Substitutions in a minibinder against a clostridial DJ-1/PfpI family protein

The target, a DJ-1/PfpI family protein from Clostridia: MVYVMLADGFEEIEALSVVDVLRRANIDVCTVSISDSKTVTGAHKISVVSDILISDADLNNADMVVLPGGMPGTTNLDNNDILQEGLSFRVKNTKWIAAICAAPMILGKKGYLKGLEAVCFPGFEKDLIGATIKNENVVISENFITSKGPGTALDFALAIVSVLKDKDIAKEIKSSMQISN

The starting binder, 66 residues long: GRLTPEERAAAERARRIELIERIEAAFRAAHAIEKSKDQGVSEEERRRRLDAIDEELDDLQRQLIQ

Co-folded model of the target and the binder:
Amino acid sequence: MVYVMLADGFEEIEALSVVDVLRRANIDVCTVSISDSKTVTGAHKISVVSDILISDADLNNADMVVLPGGMPGTTNLDNNDILQEGLSFRVKNTKWIAAICAAPMILGKKGYLKGLEAVCFPGFEKDLIGATIKNENVVISENFITSKGPGTALDFALAIVSVLKDKDIAKEIKSSMQISN
Amino acid sequence: GRLTPEERAAAERARRIELIERIEAAFRAAHAIEKSKDQGVSEEERRRRLDAIDEELDDLQRQLIQ
């Protein structure tokens, strides 16, 4: 199970690209509202109905937890205590976490990316404490996957597929979705 | 005595874990202050508490990258 975490103000392209691409790959993906309502409104006013509330999520045993960007979505994720406990457990146990756009700062501020390679939305680099900032669309470093923003959201989702399935399946999906090389 | 390379690496991992746990605790404390409306606590006192936590975070983050 992959959890895609949704907070009010989430980046719609980033979150929904992950959900769409992973479902094409037959990866079990579940959208999780961090609030007490399943209705979550994105940063550009597209509302979605999440699959579950965070109180019903098993963040510790998930195959991956995915953090979309967007503002104030990133801030709202960063301020959620249940999510923070889950991220701490996952880091301590070397479990997959993926974050895109501003969301890598949630990990970087706590030192989780120290000694690793990462990318983020331009302007958030100082929050990636101790990380080597790359100039790539997607970076996979140990148990972390990071990406830049909405324009790299499909690359981000395909990297998740390659890690959880394999590169050949990711290439097939990329081709079927008409994504240019 | 002197530590083996393996023992030195384990000590460094333990130090990093401890620093990260203190950073996590500091962020939780700051968040609790920002979310709560403490009766009898002035806005000036709230700002002082948050400023103290910010100083601690800066110090811990500097120690982490050293």

The site on the target has a polar, partly acidic helical stretch (Asp78, Asn79, Asp81, Gln84, Glu85, Ser88 and Lys92), the helical pair Lys109 and Lys110, and the loop residues Gly111, Tyr112, Lys114, Ile129 and Gly130. The binder meets it with two helices, and every substitution is made in the binder. All structures and outcomes here are computed, not measured: each effect comes from comparing predicted interfaces.

Trial 1. The sequence containing Arg16Asp and Glu24Phe is predicted to bind far more loosely than the starting design. In the first helix, Arg16 only grazes target Lys114, whereas Glu24 hydrogen-bonds to target Ser88 and Tyr112 and rests against the tyrosine. The variant has no reliable pose. Phenylalanine cannot make those hydrogen bonds, a plausible cause, although the two substitutions are not separated.

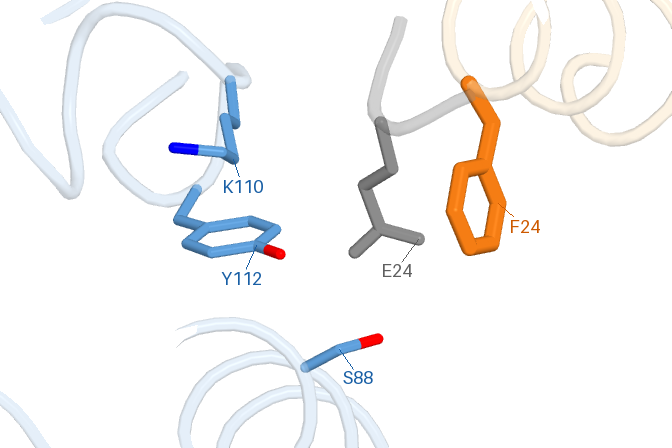
Glu24Phe overlaid on the earlier pose, with the old side chain gray, the new one orange and target Ser88, Lys110 and Tyr112 blue. Dashes in these pictures mark polar contacts in a single prediction; a bond that most other predictions lack is treated as absent in the text.

Trial 2. Gln39Glu with Ile65Glu is predicted to be highly unfavorable for binding. Gln39 sits in a binder loop with no lasting target contact, while Ile65, at the end of the second helix, lies against target Ile129. The model cannot place the variant with confidence. Putting a charge against a hydrocarbon side chain is the likelier problem.

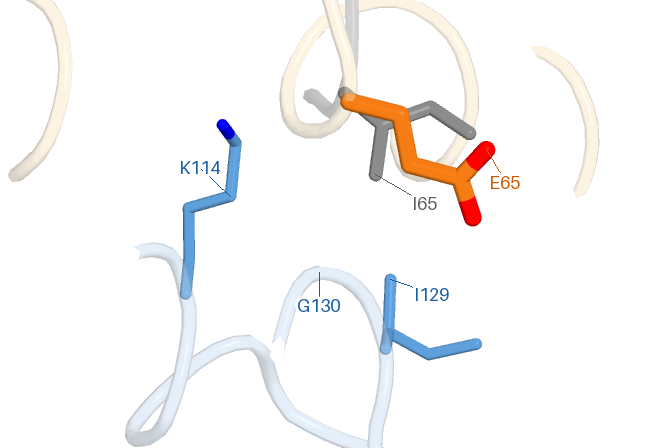
Ile65Glu near target Lys114, Ile129 and Gly130.

Trial 3. The computed outcome of His31Leu and Ile65Met for engagement of the target is a large loss. His31, in the first helix, touches target Asn79 and hydrogen-bonds to its backbone and to Asp81. Leucine can form neither bond. Methionine keeps position 65 nonpolar but is more flexible than isoleucine. With no dependable pose, either could be responsible.

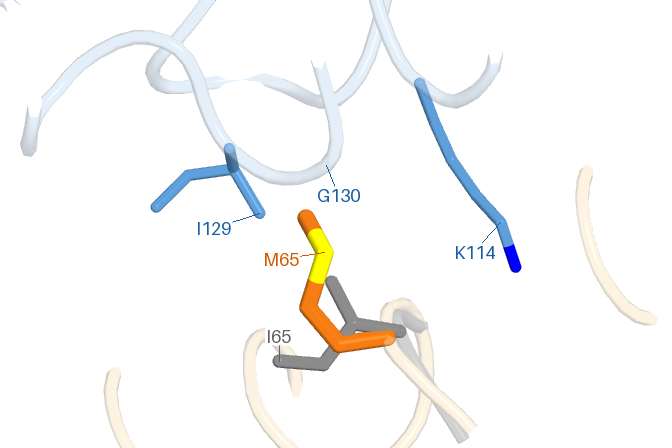
Ile65Met overlaid on the earlier pose, near target Lys114, Ile129 and Gly130.

Trial 4. Gln61His together with Ile65Leu is expected to strengthen the complex. In the second helix, His61 keeps the glutamine's hydrogen bond to the backbone of target Lys109 and its contact with Ile129. Leu65 also meets Ile129, as isoleucine did, while binder Leu64 loses its contact with target Gly111. These contacts do not explain the gain, though a subtly better fit around Ile129 is possible. Both substitutions are carried forward as the running best.

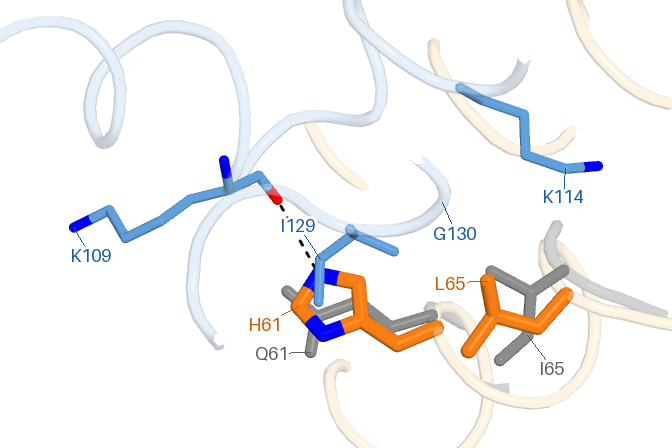
Gln61His and Ile65Leu with target Lys109, Lys114, Ile129 and Gly130.

Trial 5. For Lys35Tyr and Leu64Tyr, the model expects binding to fall sharply. Lys35, in the first helix, forms a salt bridge with target Asp81. Leu64 lies against target Lys114 and hydrogen-bonds to it through the binder backbone. No convincing pose emerges for the variant. One tyrosine removes a complementary charge, and the other may be too bulky beside the target loop.

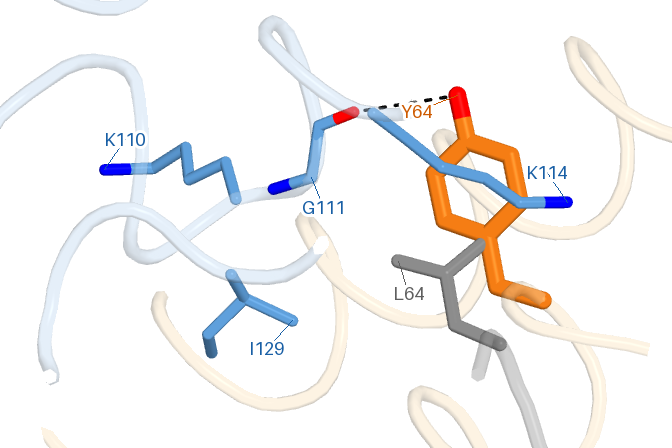
Leu64Tyr near target Lys110, Gly111, Lys114 and Ile129.

Trial 6. Per the model, binding after Glu24Asn and Leu65Val moves steeply downward from the running best. Both side chains become shorter, and the variant's placement is uncertain. Asparagine is polar but uncharged, and may not reach target Ser88 and Tyr112 as glutamate does. Valine may likewise fall short of Ile129, and it suits a helix less well than leucine.

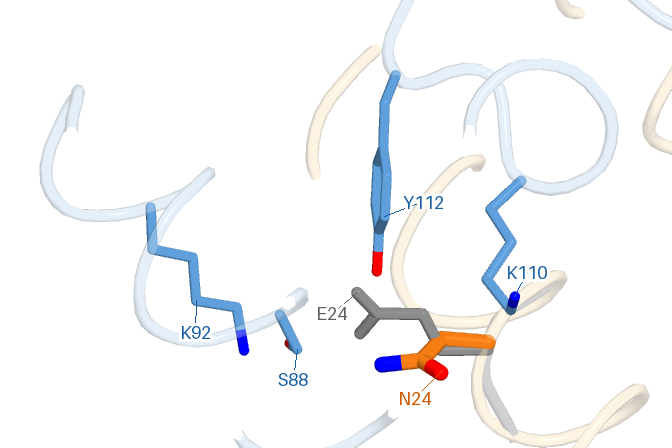
Glu24Asn overlaid on the earlier pose, near target Ser88, Lys92, Lys110 and Tyr112.

Trial 7. The sequence containing Phe27Tyr and His31Arg is predicted to bind more tightly. Tyr27, in the first helix, lies against target Lys109 and Lys110 just as phenylalanine did. In the running best, His31 only touches target Asn79; Arg31 keeps that contact, adds Gln84 and forms a salt bridge with Asp81. A long, positive side chain suits this acidic patch and may explain the gain, but the tyrosine could contribute too. Both substitutions join the running best.

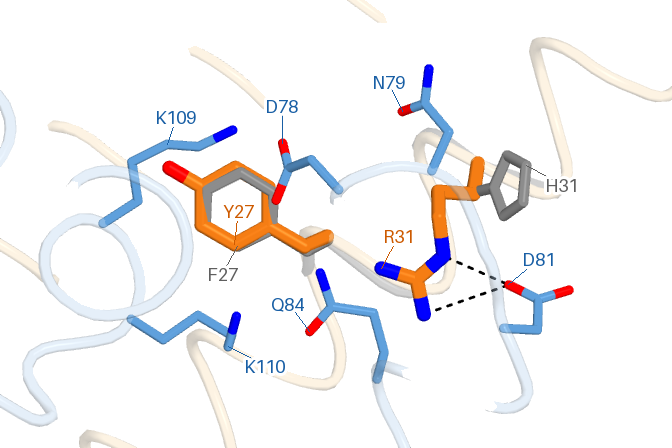
His31Arg and Phe27Tyr with target Asn79, Asp81, Gln84, Lys109 and Lys110.

Trial 8. Glu24Phe with Arg31His is predicted to be strongly unfavorable for binding. The pair removes the side chains that hydrogen-bond to target Ser88 and Tyr112 and make the salt bridge from position 31 to Asp81, and no trustworthy pose remains. Earlier designs dock with His31, so suspicion falls mainly on Phe24, as in trial 1.

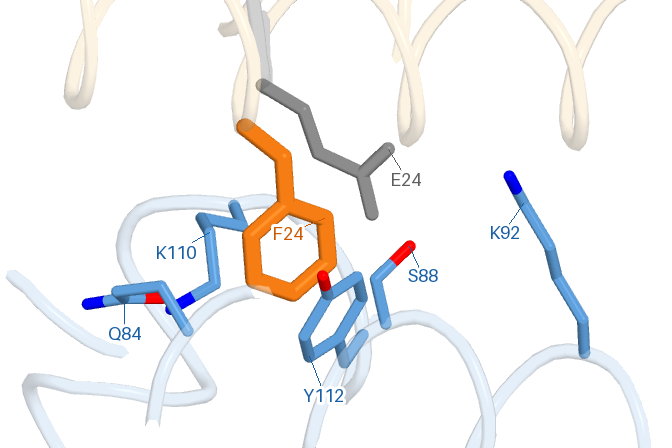
Glu24Phe overlaid on the earlier pose, near target Ser88, Lys110 and Tyr112.

Trial 9. The modelled outcome of Tyr27Glu and Leu65Glu is a large loss. Tyr27 covers target Lys109 and Lys110, and Leu65 covers Ile129; the variant does not settle on the site. Glutamate might seem a natural partner for lysines, but their long hydrocarbon stems may be better served by a ring. The new charge beside Ile129 could equally account for the result.

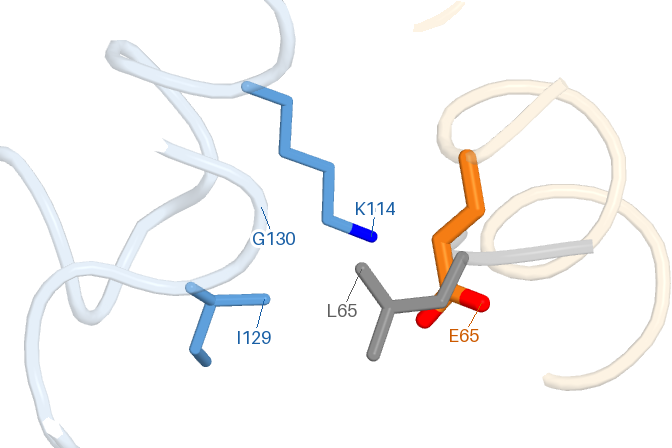
Leu65Glu near target Lys114, Ile129 and Gly130.

Trial 10. Arg16Gln with His61Tyr is expected to leave the strength of the complex about unchanged. Arg16 now rests on target Lys114, which Gln16 only brushes. Tyr61 keeps the hydrogen bond to the Lys109 backbone and the contact with Ile129, and also leans on Lys109. The two effects may be small or may cancel. Neither substitution is kept.

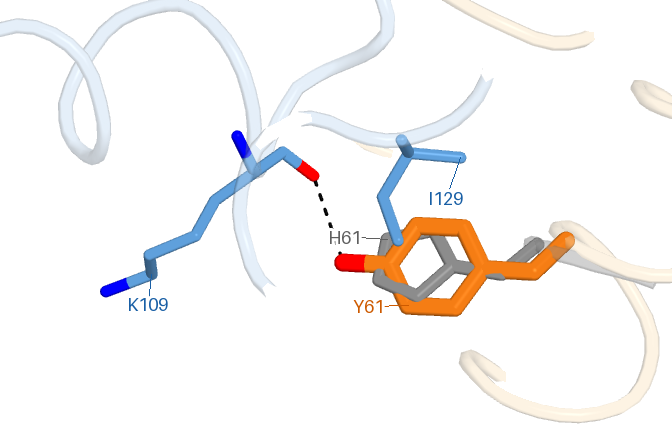
His61Tyr with target Lys109 and Ile129.

Trial 11. For Glu21Phe and Leu64Asn, the model expects a steep fall in binding. Glu21, in the first helix, starts out salt-bridged to target Lys92 but hardly reaches it in the running best. Leu64 now sits against both Gly111 and Lys114 of the target. The variant lacks a reliable pose. Losing leucine's nonpolar surface seems the likelier cause, though a ring at position 21 may also interfere.

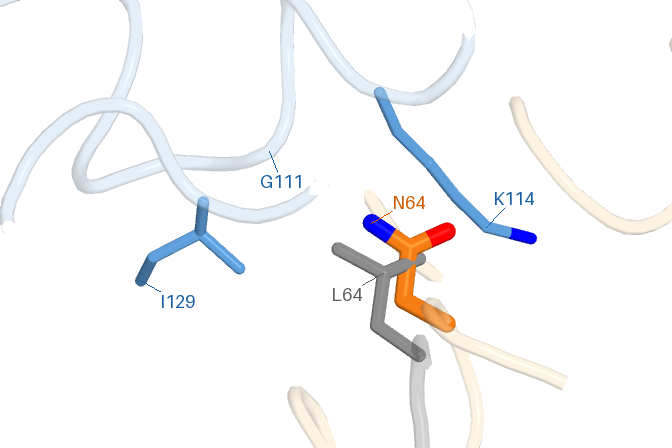
Leu64Asn near target Gly111, Lys114 and Ile129.

Trial 12. Per the model, Tyr27Glu and Leu65Trp move binding far downward from the running best. The ring on target Lys109 and Lys110 is again gone, and the model finds no secure placement. Tryptophan keeps a hydrophobic partner for Ile129 but may be too large there. Since Glu27 also appears in trial 9, the loss cannot be pinned on tryptophan.

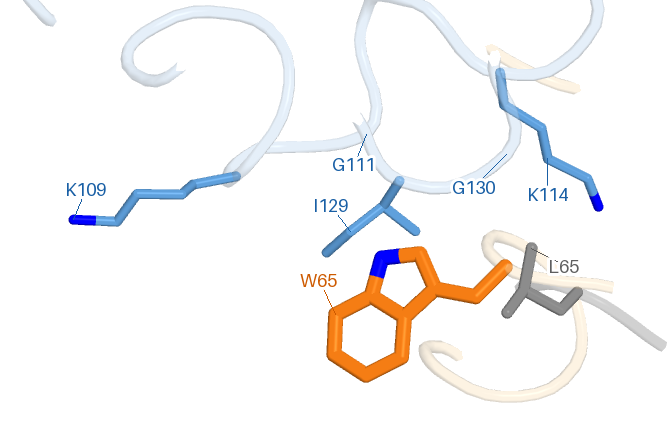
Leu65Trp near target Lys109, Lys114, Ile129 and Gly130.

Trial 13. The sequence containing Arg31Leu and His61Ile is predicted to bind much more loosely. Leucine cannot replace arginine's salt bridge with target Asp81, and an isoleucine side chain cannot hydrogen-bond to the Lys109 backbone. The pose becomes uncertain, perhaps because each helix gives up a polar anchor.

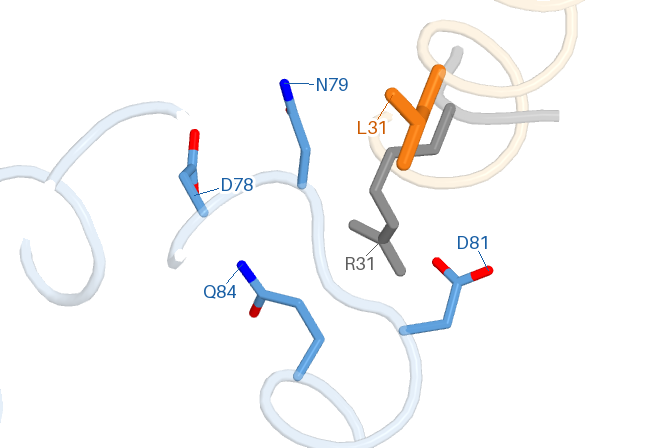
Arg31Leu near target Asp78, Asn79, Asp81 and Gln84.

Trial 14. Arg16Asp with Leu64Ile is predicted to be roughly neutral for binding. Asp16 keeps the contact with target Lys114 and adds a salt bridge to it. Binder Glu12 also pairs with that lysine, but binder Arg15 brings a like charge close. Ile64 retains the backbone hydrogen bond and contact with Lys114 while losing Gly111. Gains and losses may offset each other, and the running best stands. That Asp16 is tolerated here further implicates Phe24 in trial 1.

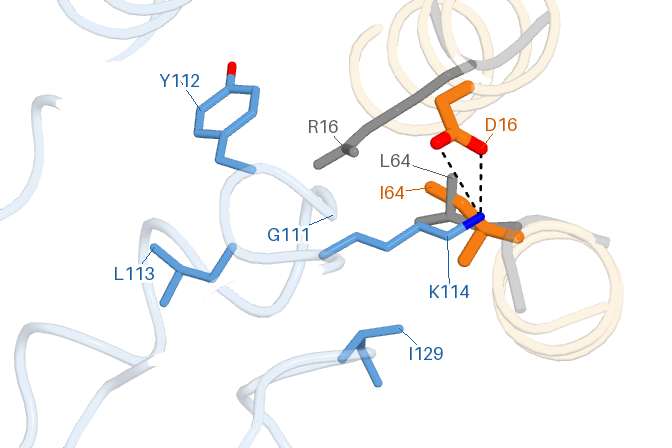
Leu64Ile and Arg16Asp with target Gly111, Tyr112, Lys114 and Ile129.

Trial 15. The computed outcome of Tyr27Glu and Arg31Leu is a large loss. The pair takes away both the ring on target Lys109 and Lys110 and the arginine that meets Asn79, Gln84 and Asp81. No dependable pose is found. Both substitutions appear in earlier losses, but neither is tested alone.

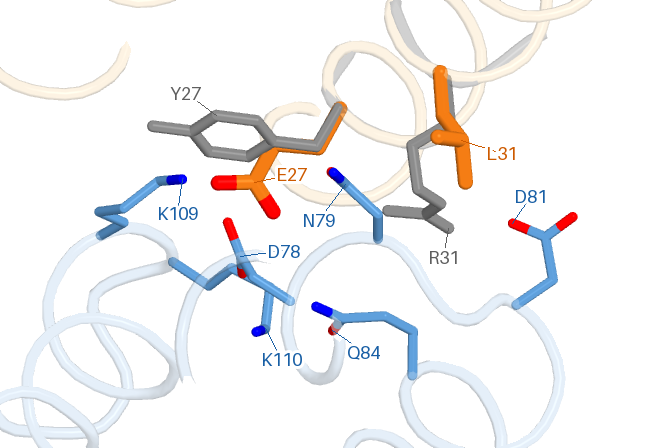
Arg31Leu and Tyr27Glu overlaid on the earlier pose, near target Asn79, Asp81, Gln84, Lys109 and Lys110.

The best design overall comes from trial 7 and carries Phe27Tyr, His31Arg, Gln61His and Ile65Leu. Its interface is modelled with confidence, and it is predicted to bind far better than the start.

Its sequence: GRLTPEERAAAERARRIELIERIEAAYRAARAIEKSKDQGVSEEERRRRLDAIDEELDDLHRQLLQ

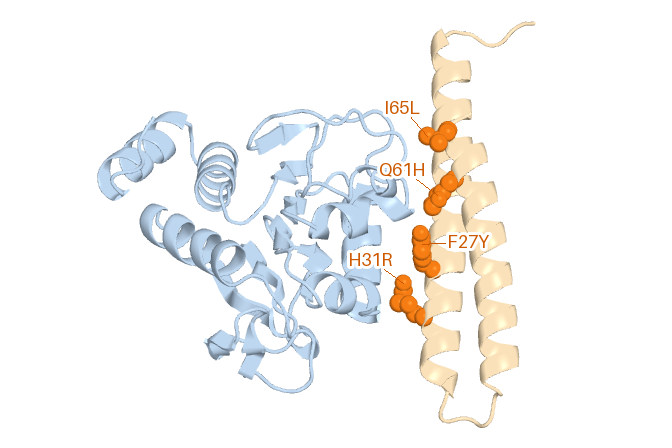
The final complex, with the target pale blue, the binder pale orange and the side chains that differ from the start as orange spheres.

Because substitutions come in pairs, what this target wants at any one position is an inference. On the binder's first helix, the predictions favor Glu24 hydrogen-bonding to target Ser88 and Tyr112, and an aromatic ring at position 27 over Lys109 and Lys110. Binder Ile20 and Ile23 add nonpolar contact with target Tyr112 and Lys110, respectively. The acidic patch appears to want positive partners: binder Arg31 and Lys35 for Asp81, and Arg28 for Glu85. Position 16 is more permissive.

On the second helix, the predictions favor a hydrogen-bonding side chain at position 61, such as histidine or tyrosine, for the target's Lys109 backbone. They also favor medium-sized aliphatic residues: leucine or isoleucine at position 64 against target Lys114, and leucine at position 65 against Ile129. They argue against replacing Glu24, making position 31 or 61 aliphatic, putting glutamate at position 27 or 65, and straying far from leucine's size and character at positions 64 and 65.